Designing a minibinder against a Pseudonocardia STAS domain-containing protein

Target, the STAS domain-containing protein from Pseudonocardia: MPPATPDPSPHDGDGLRFTDVSGVASRPGALARAPLSASEQLLRLCGDVDGPEATAFVDAGTDVLDGGADLVVDLRPVTFLGSRAISALLRVHHHAEASERRMRVVVDRSGHVVMRPLTLTHVDTTLNLVDAPDAPAAQP

Starting binder: PSLYKKMLKRKEYSEEQQQILPLIDVILENKGKEVTEEQVEEAFKKFGDDFENVFEYIFEILQ

Modelled complex:
Amino acid sequence: MPPATPDPSPHDGDGLRFTDVSGVASRPGALARAPLSASEQLLRLCGDVDGPEATAFVDAGTDVLDGGADLVVDLRPVTFLGSRAISALLRVHHHAEASERRMRVVVDRSGHVVMRPLTLTHVDTTLNLVDAPDAPAAQP
Amino acid sequence: PSLYKKMLKRKEYSEEQQQILPLIDVILENKGKEVTEEQVEEAFKKFGDDFENVFEYIFEILQ
């Protein structure tokens, strides 16, 4: 008599539920996923985002895009954006282009935690950065 | 193996330099090109902790 499989993706009203993604001997980060509209899914990252968080993000991001939705990535709650996270952003961005989908990345342009590594690497010119999850993306 | 891991094994770098070295590997992986440890060292020598100019020097090498 096996028990019923638990719901893998509970959503609690308007709030986001973060799943901790443990890193080895590092500050943990977390990832949340929620629908943003009929055609867009939100992925929000918080905390210390590097290796394990980057892997979780790639898995979730490609799943969104392969499911036929556009992706909005919210980095505003990030406290550290590591190099593997930046590579993961690029990887999912290129996946979106290959899938003819859009990926928008929400940043706090007044802060340095996310913007400095993005500007140093010129990744800020590759990604479609926006100020809010519902803001219009730059048009091609 | 990654350039920053090889460099960290050979020398000590400032805490700020250690934080930005992995970002150089992001650039190299994305561009599919290489720079040498010596070229990165020359950028640090020329620009010190002015990492914006360190990275621009590296981008000019990759052109």
């Amino acid at each position: 008599m096996p028990p019923a499989t638990p719901d893998p993706s509970p959503h609690d009203g308007d709030g986001l539920r973060f799943t901790d993604v443990s890193g080895v001997a590092s500050r943990p980060g977390a990832l949340a996923r929620a629908p943003l509209s009929a055609s867009e899914q939100l992925l929000r990252l918080c905390g210390d985002v590097d290796g394990p968080e980057a892997t979780a993000f790639v898995d979730a991001g490609t799943d969104v895009l392969d499911g036929g939705a556009d992706l909005v990535v919210d980095l505003r709650p990030v406290t550290f954006l590591g190099s593997r996270a930046i590579s993961a952003l690029l990887r999912v961005h290129h996946h979106a282009e290959a899938s003819e989908r859009r990926m928008r990345v929400v940043v706090d342009r007044s802060g340095h935690v996310v913007m400095r590594p993005l500007t140093l690497t010129h990744v800020d010119t590759t990604l479609n950065l926006v100020d809010a999850p519902d803001a219009p993306a730059a048009q091609p | 193996p990654s350039l920053y891991k090889k460099m960290l094994k050979r020398k000590e770098y400032s805490e700020e330099q250690q934080q930005i070295l992995p970002l150089i590997d992001v650039i190299l992986e994305n561009k599919g090109k290489e720079v040498t440890e010596e070229q990165v060292e020359e950028a640090f020598k020329k620009f010190g902790d002015d990492f914006e100019n360190v990275f621009e020097y590296i981008f000019e090498i990759l052109q």

All structures and binding outcomes here are computed predictions, not measurements.

Round 1. What follows from changing the binder's isoleucine 27 to tyrosine and glutamate 29 to glutamine? Ile27 rests on target Thr121, and Glu29 grazes target Ser87. Prediction: The pair is computed to be neutral, so the starting binder remains the working design. Tyr27 adds contact with target His122, while Gln29 hydrogen-bonds to target Ser87 and meets Leu90. Binder Asn30 and Lys31 gain hydrogen bonds, but Glu56 loses its bond to target His122, which may offset the gains.

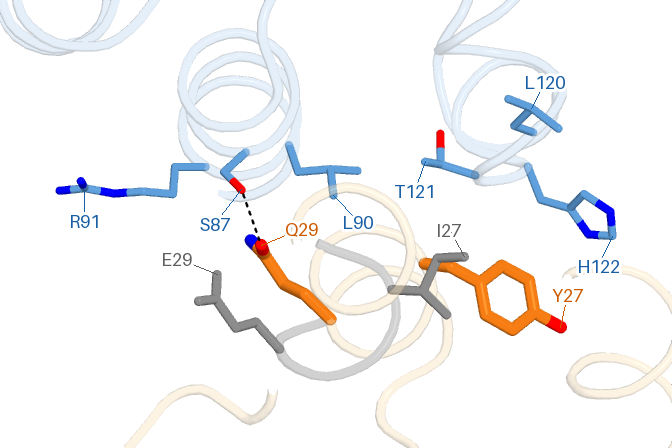
Isoleucine 27 to tyrosine and glutamate 29 to glutamine near target Ser87, Leu90, Thr121 and His122, with old side chains gray, new ones orange and target residues blue. The close-ups each come from a single predicted structure, whose polar contacts are dashed; the text follows the consensus of the predictions, so the two can differ.

Round 2. How does the binder fare with glutamate 52, phenylalanine 55 and phenylalanine 59 all changed to leucine? The first two contact target Leu120; the third contacts target Thr121 and His122. Prediction: These edits are predicted to be strongly deleterious and are discarded. The binder has no reliable placement on the target. Removing both rings and a charge may reshape its fourth helix's surface too much, though no single edit can be blamed.

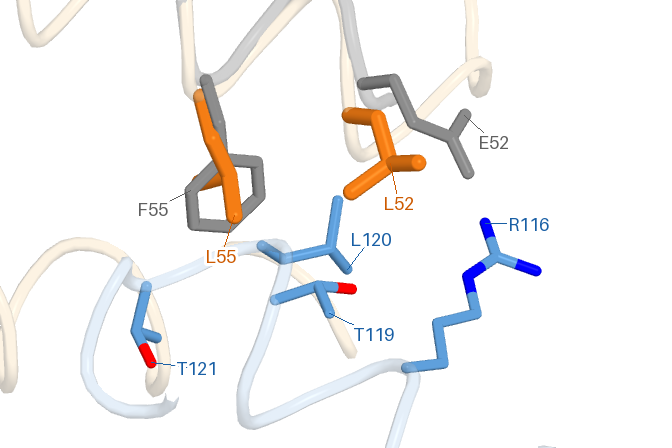
Glutamate 52 and phenylalanine 55 to leucine, overlaid on the earlier pose near target Arg116 and Leu120.

Round 3. What about proline 22 to glycine with isoleucine 27 to leucine? In the binder's second helix, Pro22 brushes target Ser83 and Ile27 lies against target Thr121. Prediction: The result is computed to be highly favorable and becomes the working design. Gly22 remains marginal, Leu27 reaches target His122 as well as Thr121, and binder Asn30 hydrogen-bonds to the target's Thr121 backbone. Binder Glu56 loses its bond to target His122. Round 1 shows similar changes without benefit, so contacts alone explain little. Removing proline or the branched isoleucine may let the helix settle better.

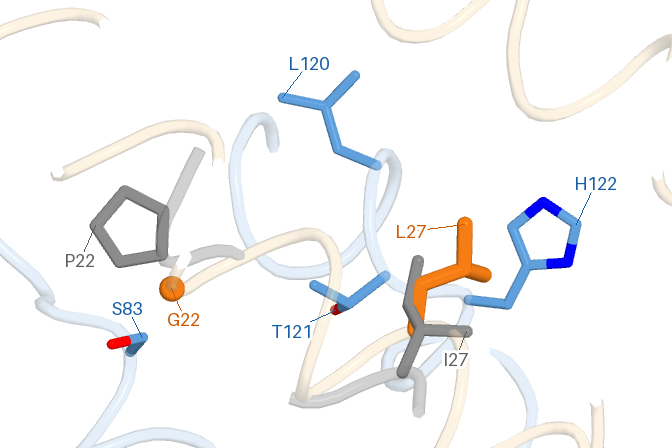
Proline 22 to glycine and isoleucine 27 to leucine near target Ser83, Thr121 and His122.

Round 4. What happens on changing lysine 31 to asparagine and phenylalanine 55 to isoleucine? Binder Lys31 leans on target His122, and Phe55 on target Leu120. Prediction: A strongly deleterious effect is predicted, and neither edit stays. Ile55 still meets target Leu120, but Asn31 makes no lasting contact. Asparagine may be too short, or isoleucine's branching may suit the helix poorly.

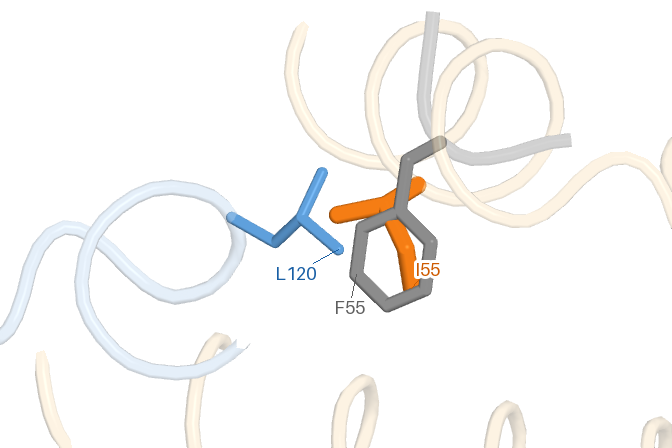
Phenylalanine 55 to isoleucine beside target Leu120.

Round 5. What does changing leucine 8 to threonine do? Leu8, in the binder's first helix, has no persistent target contact. Prediction: This edit is predicted to be beneficial and joins the working design. Thr8 also stays off the target, although binder Glu29 now rests against target Leu90. Any benefit is presumably indirect, perhaps through the packing of the binder's helices.

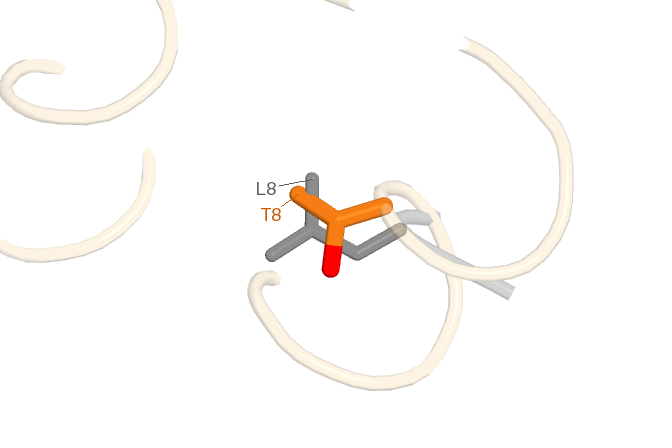
Leucine 8 to threonine, with no target residue near enough to draw.

Round 6. How do asparagine 30 to glycine and phenylalanine 51 to tyrosine fare? Binder Asn30 touches target Leu90 and Val123 and hydrogen-bonds to Thr126 and the backbone of Thr121 and His122. Binder Phe51 contacts target Leu120. Prediction: The pair is computed to be very unfavorable and is dropped. Gly30 loses these contacts and the binder shifts. Tyr51 meets target Arg116 and Leu120, but binder Glu29 loses its contacts and Glu52 its salt bridge to target Arg116. Removing the Asn30 network is the likeliest cause, though it is not tested alone.

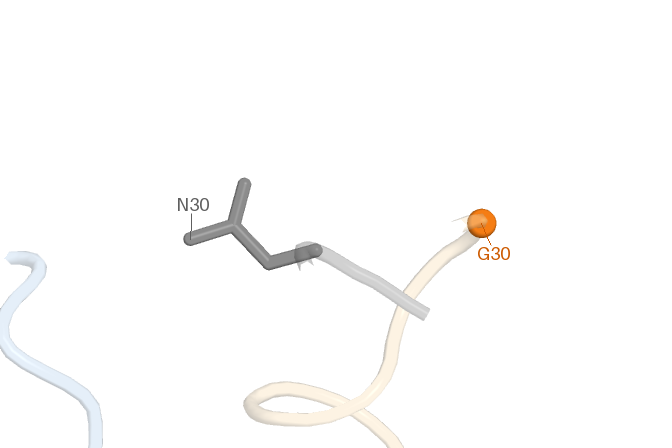
Asparagine 30 to glycine, with the old binder overlaid on the new pose and no target residue near enough to draw.

Round 7. What is the effect of glutamine 19 to isoleucine? Binder Gln19 has no consistent contact with the target. Prediction: The edit is predicted to be severely deleterious and is rejected. No dependable pose emerges. The contacts do not explain this; isoleucine might disturb the binder's local shape.

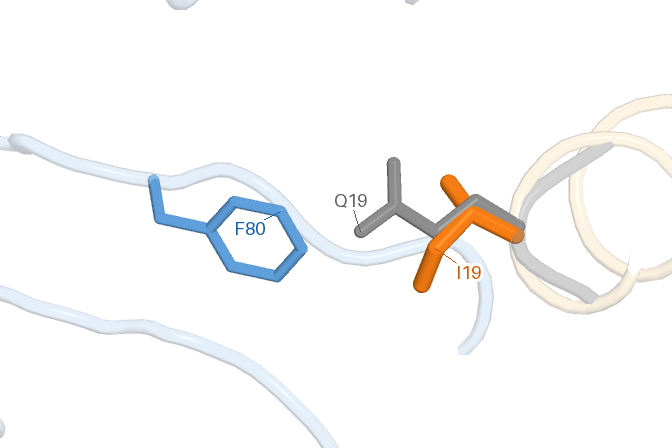
Glutamine 19 to isoleucine, overlaid on the earlier pose near target Phe80.

Round 8. What comes of glutamate 29 to isoleucine with phenylalanine 51 to leucine? Binder Glu29 hydrogen-bonds to target Ser87 and touches Leu90, while binder Phe51 sits against target Leu120. Prediction: The outcome is computed to be neutral, leaving the working design unchanged. Ile29 loses hold of the target, Leu51 keeps its contact, and binder Phe59 also reaches target Leu120. The Glu29 contacts seem dispensable, and a smaller hydrophobic residue appears adequate at 51.

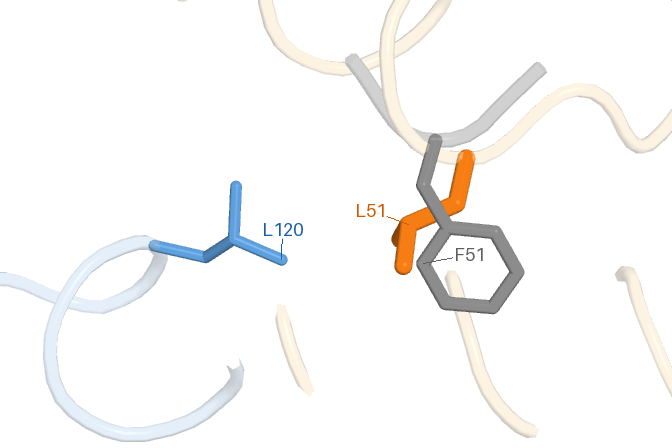
Phenylalanine 51 to leucine beside target Leu120.

Round 9. What if glutamine 19 changes to glutamate and phenylalanine 55 to tryptophan? Binder Gln19 makes no regular target contact, and Phe55 meets target Leu120. Prediction: The combination is computed to be unfavorable and is set aside. Glu19 hydrogen-bonds to the side chain and backbone of target Ser83, and Trp55 stays on target Leu120, but binder Phe59 leaves target His122. The larger ring may displace its neighbor, or shielding the new charge from water may cost more than its bonds return.

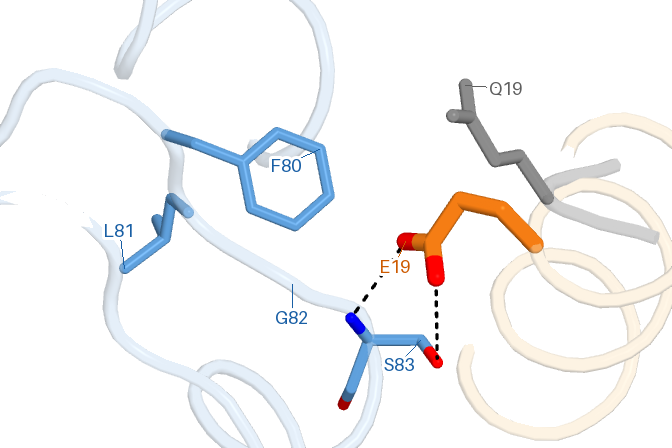
Glutamine 19 to glutamate near target Phe80, Leu81, Gly82 and Ser83.

Round 10. How do glutamate 29 to arginine, glutamate 52 to tyrosine and phenylalanine 55 to methionine act together? Binder Glu29 contacts target Ser87 and Leu90, Glu52 forms a salt bridge with target Arg116, and Phe55 touches target Leu120. Prediction: They are predicted to be strongly deleterious, and none is retained. The binder's position becomes uncertain. Losing the acidic partner of target Arg116 while making the binder more positive is one plausible cause.

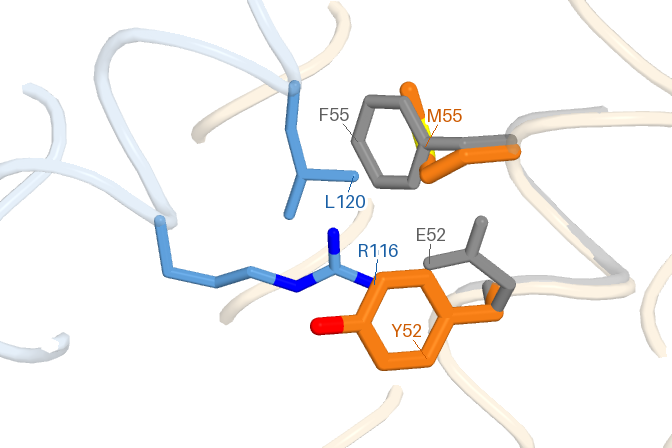
Glutamate 52 to tyrosine and phenylalanine 55 to methionine, overlaid on the earlier pose near target Arg116 and Leu120.

Round 11. What results from leucine 23 to phenylalanine, leucine 27 to tyrosine and asparagine 30 to histidine? Binder Leu23 touches target Ser83 and Thr121, Leu27 touches target Thr121 and His122, and Asn30 bonds to target Thr121, His122 and Thr126. Prediction: The set is computed to be very unfavorable and is abandoned. Phe23 spreads onto target Gly82, Ile86 and Pro117, and Tyr27 keeps its predecessor's partners. His30 retains the other bonds but loses that to the target's Thr121 backbone, and binder Glu29 disengages. The rings may crowd the helix despite their broader contact.

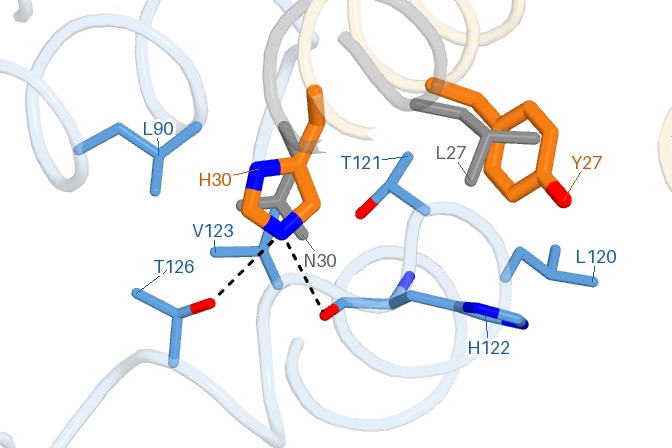
Leucine 27 to tyrosine and asparagine 30 to histidine near target Leu90, Thr121, His122, Val123 and Thr126.

Round 12. And leucine 23 to glutamine, asparagine 30 to histidine and phenylalanine 55 to methionine? Binder Leu23 meets target Ser83 and Thr121, Asn30 bonds around target His122, and Phe55 meets target Leu120. Prediction: A large deleterious effect is predicted, so the working design stands. Gln23 keeps the same partners and Met55 adds target Thr121. His30 again lacks the bond to that residue's backbone, and binder Glu29 again disengages. Histidine may fit less precisely than asparagine, though the polar Gln23 could also contribute.

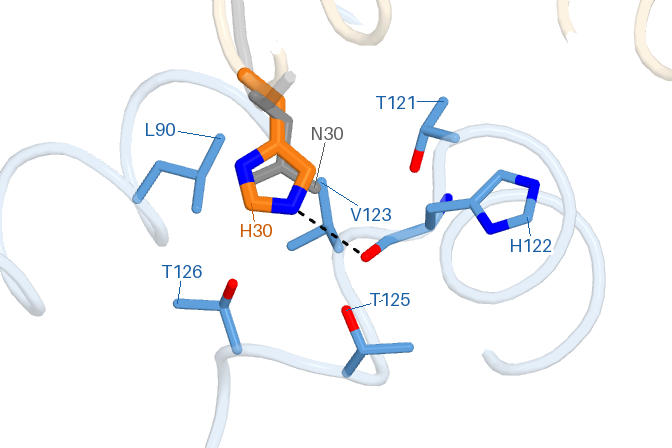
Asparagine 30 to histidine near target Leu90, Thr121, His122, Val123 and Thr126.

Round 13. What follows from phenylalanine 47 to tyrosine, phenylalanine 55 to methionine and phenylalanine 59 to tyrosine? Binder Phe47, in the third helix, stays off the target; Phe55 contacts target Leu120 and Phe59 target His122. Prediction: The trio is predicted to be beneficial and enters the working design. The new residues keep the same contacts, while binder Leu23 leaves target Ser83, so the gain has no evident source. Methionine is at least tolerated at 55, suggesting that its companions account for rounds 10 and 12.

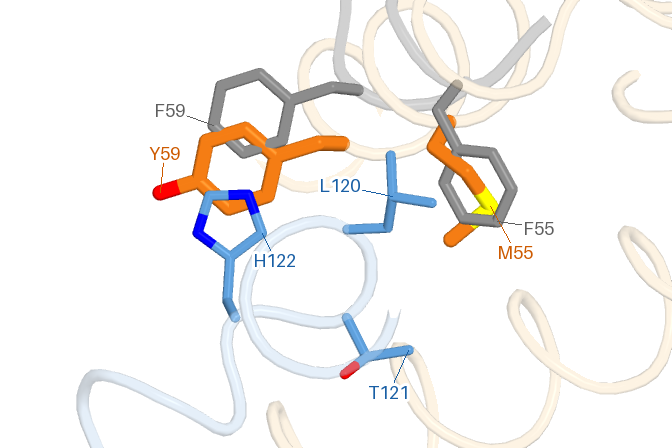
Phenylalanine 55 to methionine and phenylalanine 59 to tyrosine near target Leu120, Thr121 and His122.

Round 14. How do leucine 23 to glutamine and tyrosine 59 to phenylalanine fare? Binder Leu23 rests on target Thr121, and Tyr59 on target His122. Prediction: These edits are computed to be unfavorable and are not adopted. Gln23 touches target Ser83 and Thr121, Phe59 stays on target His122, and binder Met55 gains target Thr121. Burying a polar amide at 23 may be costly, which also fits round 12, or the tyrosine hydroxyl may matter.

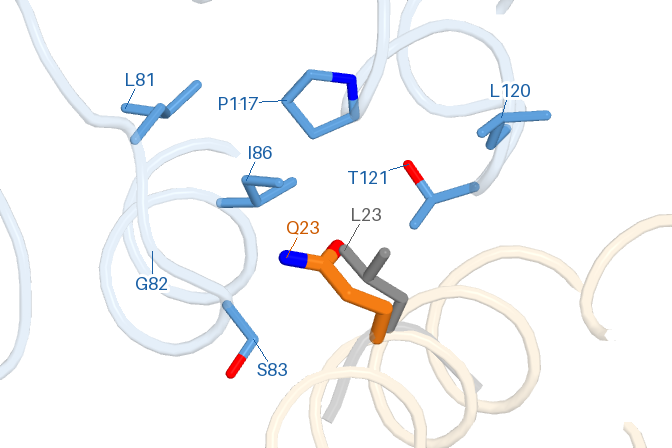
Leucine 23 to glutamine near target Ser83, Ile86, Pro117 and Thr121.

Round 15. What does glutamate 29 to aspartate do? Binder Glu29 hydrogen-bonds to target Ser87 and lies against Leu90. Prediction: Shortening it is predicted to be neutral, and glutamate stays. Asp29 loses the bond and only skims target Leu90. As in round 8, these contacts appear to contribute little.

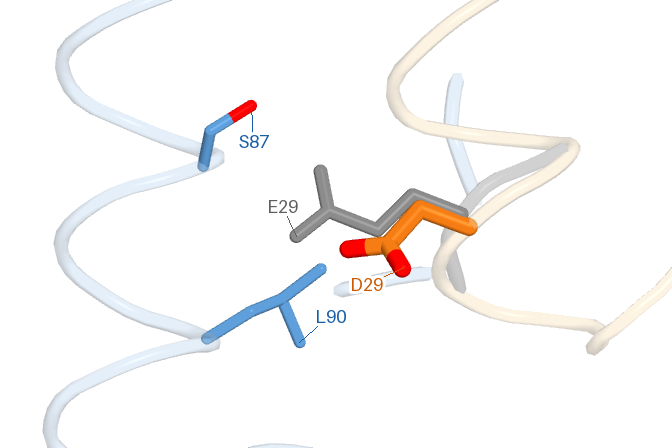
Glutamate 29 to aspartate near target Ser87 and Leu90.

Round 16. What happens with glycine 22 to alanine and leucine 27 to arginine? Binder Gly22 lightly touches target Ser83, and Leu27 sits on target Thr121 and His122. Prediction: The pair is computed to be highly unfavorable and is discarded. No trustworthy pose remains. A long, charged side chain probably suits the close packing at 27 poorly, although alanine's added methyl cannot be excluded.

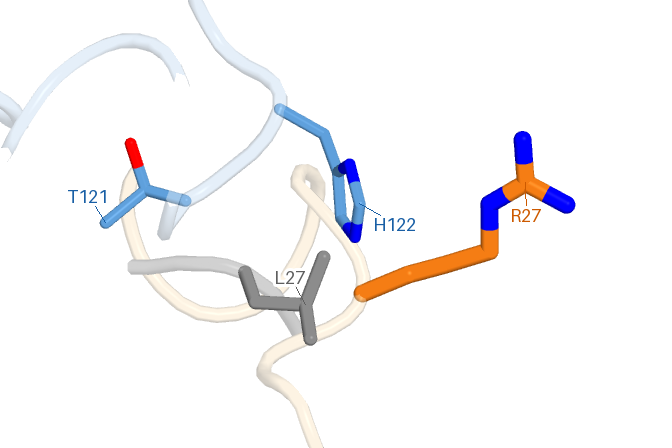
Leucine 27 to arginine, overlaid on the earlier pose near target Thr121 and His122.

The best design overall comes from round 13 and carries Thr8, Gly22, Leu27, Tyr47, Met55 and Tyr59. Together these edits are computed to be highly favorable relative to the start, and the interface is modelled with confidence.

Final binder: PSLYKKMTKRKEYSEEQQQILGLIDVLLENKGKEVTEEQVEEAFKKYGDDFENVMEYIYEILQ

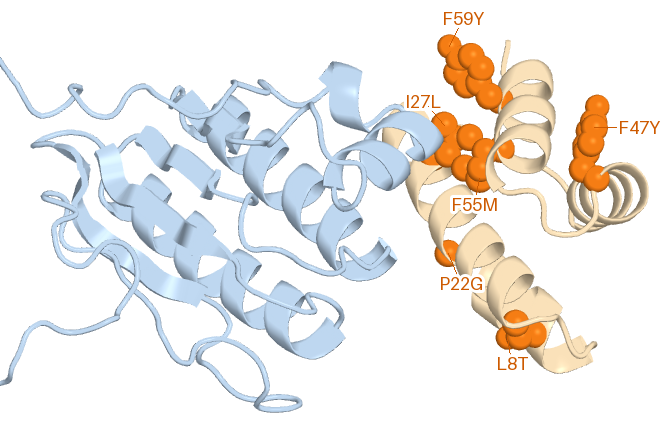
The final complex, with the target pale blue, the binder pale orange and side chains that differ from the start as orange spheres.

The predictions favor a binder whose second and fourth helices enclose target Leu120, Thr121 and His122. On the second helix, they favor moderate hydrophobic side chains: Leu23 and Leu27 against target Thr121, with Val26 also reaching target Ser83 and Ile86. Beside them, they favor glycine at 22, Asn30 bonding to the target's backbone and Thr126, and Lys31 against target His122. On the fourth helix, they favor hydrophobic residues at 51 and 55 over target Leu120, Glu52 paired with target Arg116, and an aromatic ring at 59 against target His122. Binder position 29 appears permissive.

The predictions argue against isoleucine at binder position 19 and, less firmly because the edits come in groups, against glutamine at 23, arginine at 27, glycine or histidine at 30, and losing the acid at 52. Extra contacts alone do not reliably improve predicted binding.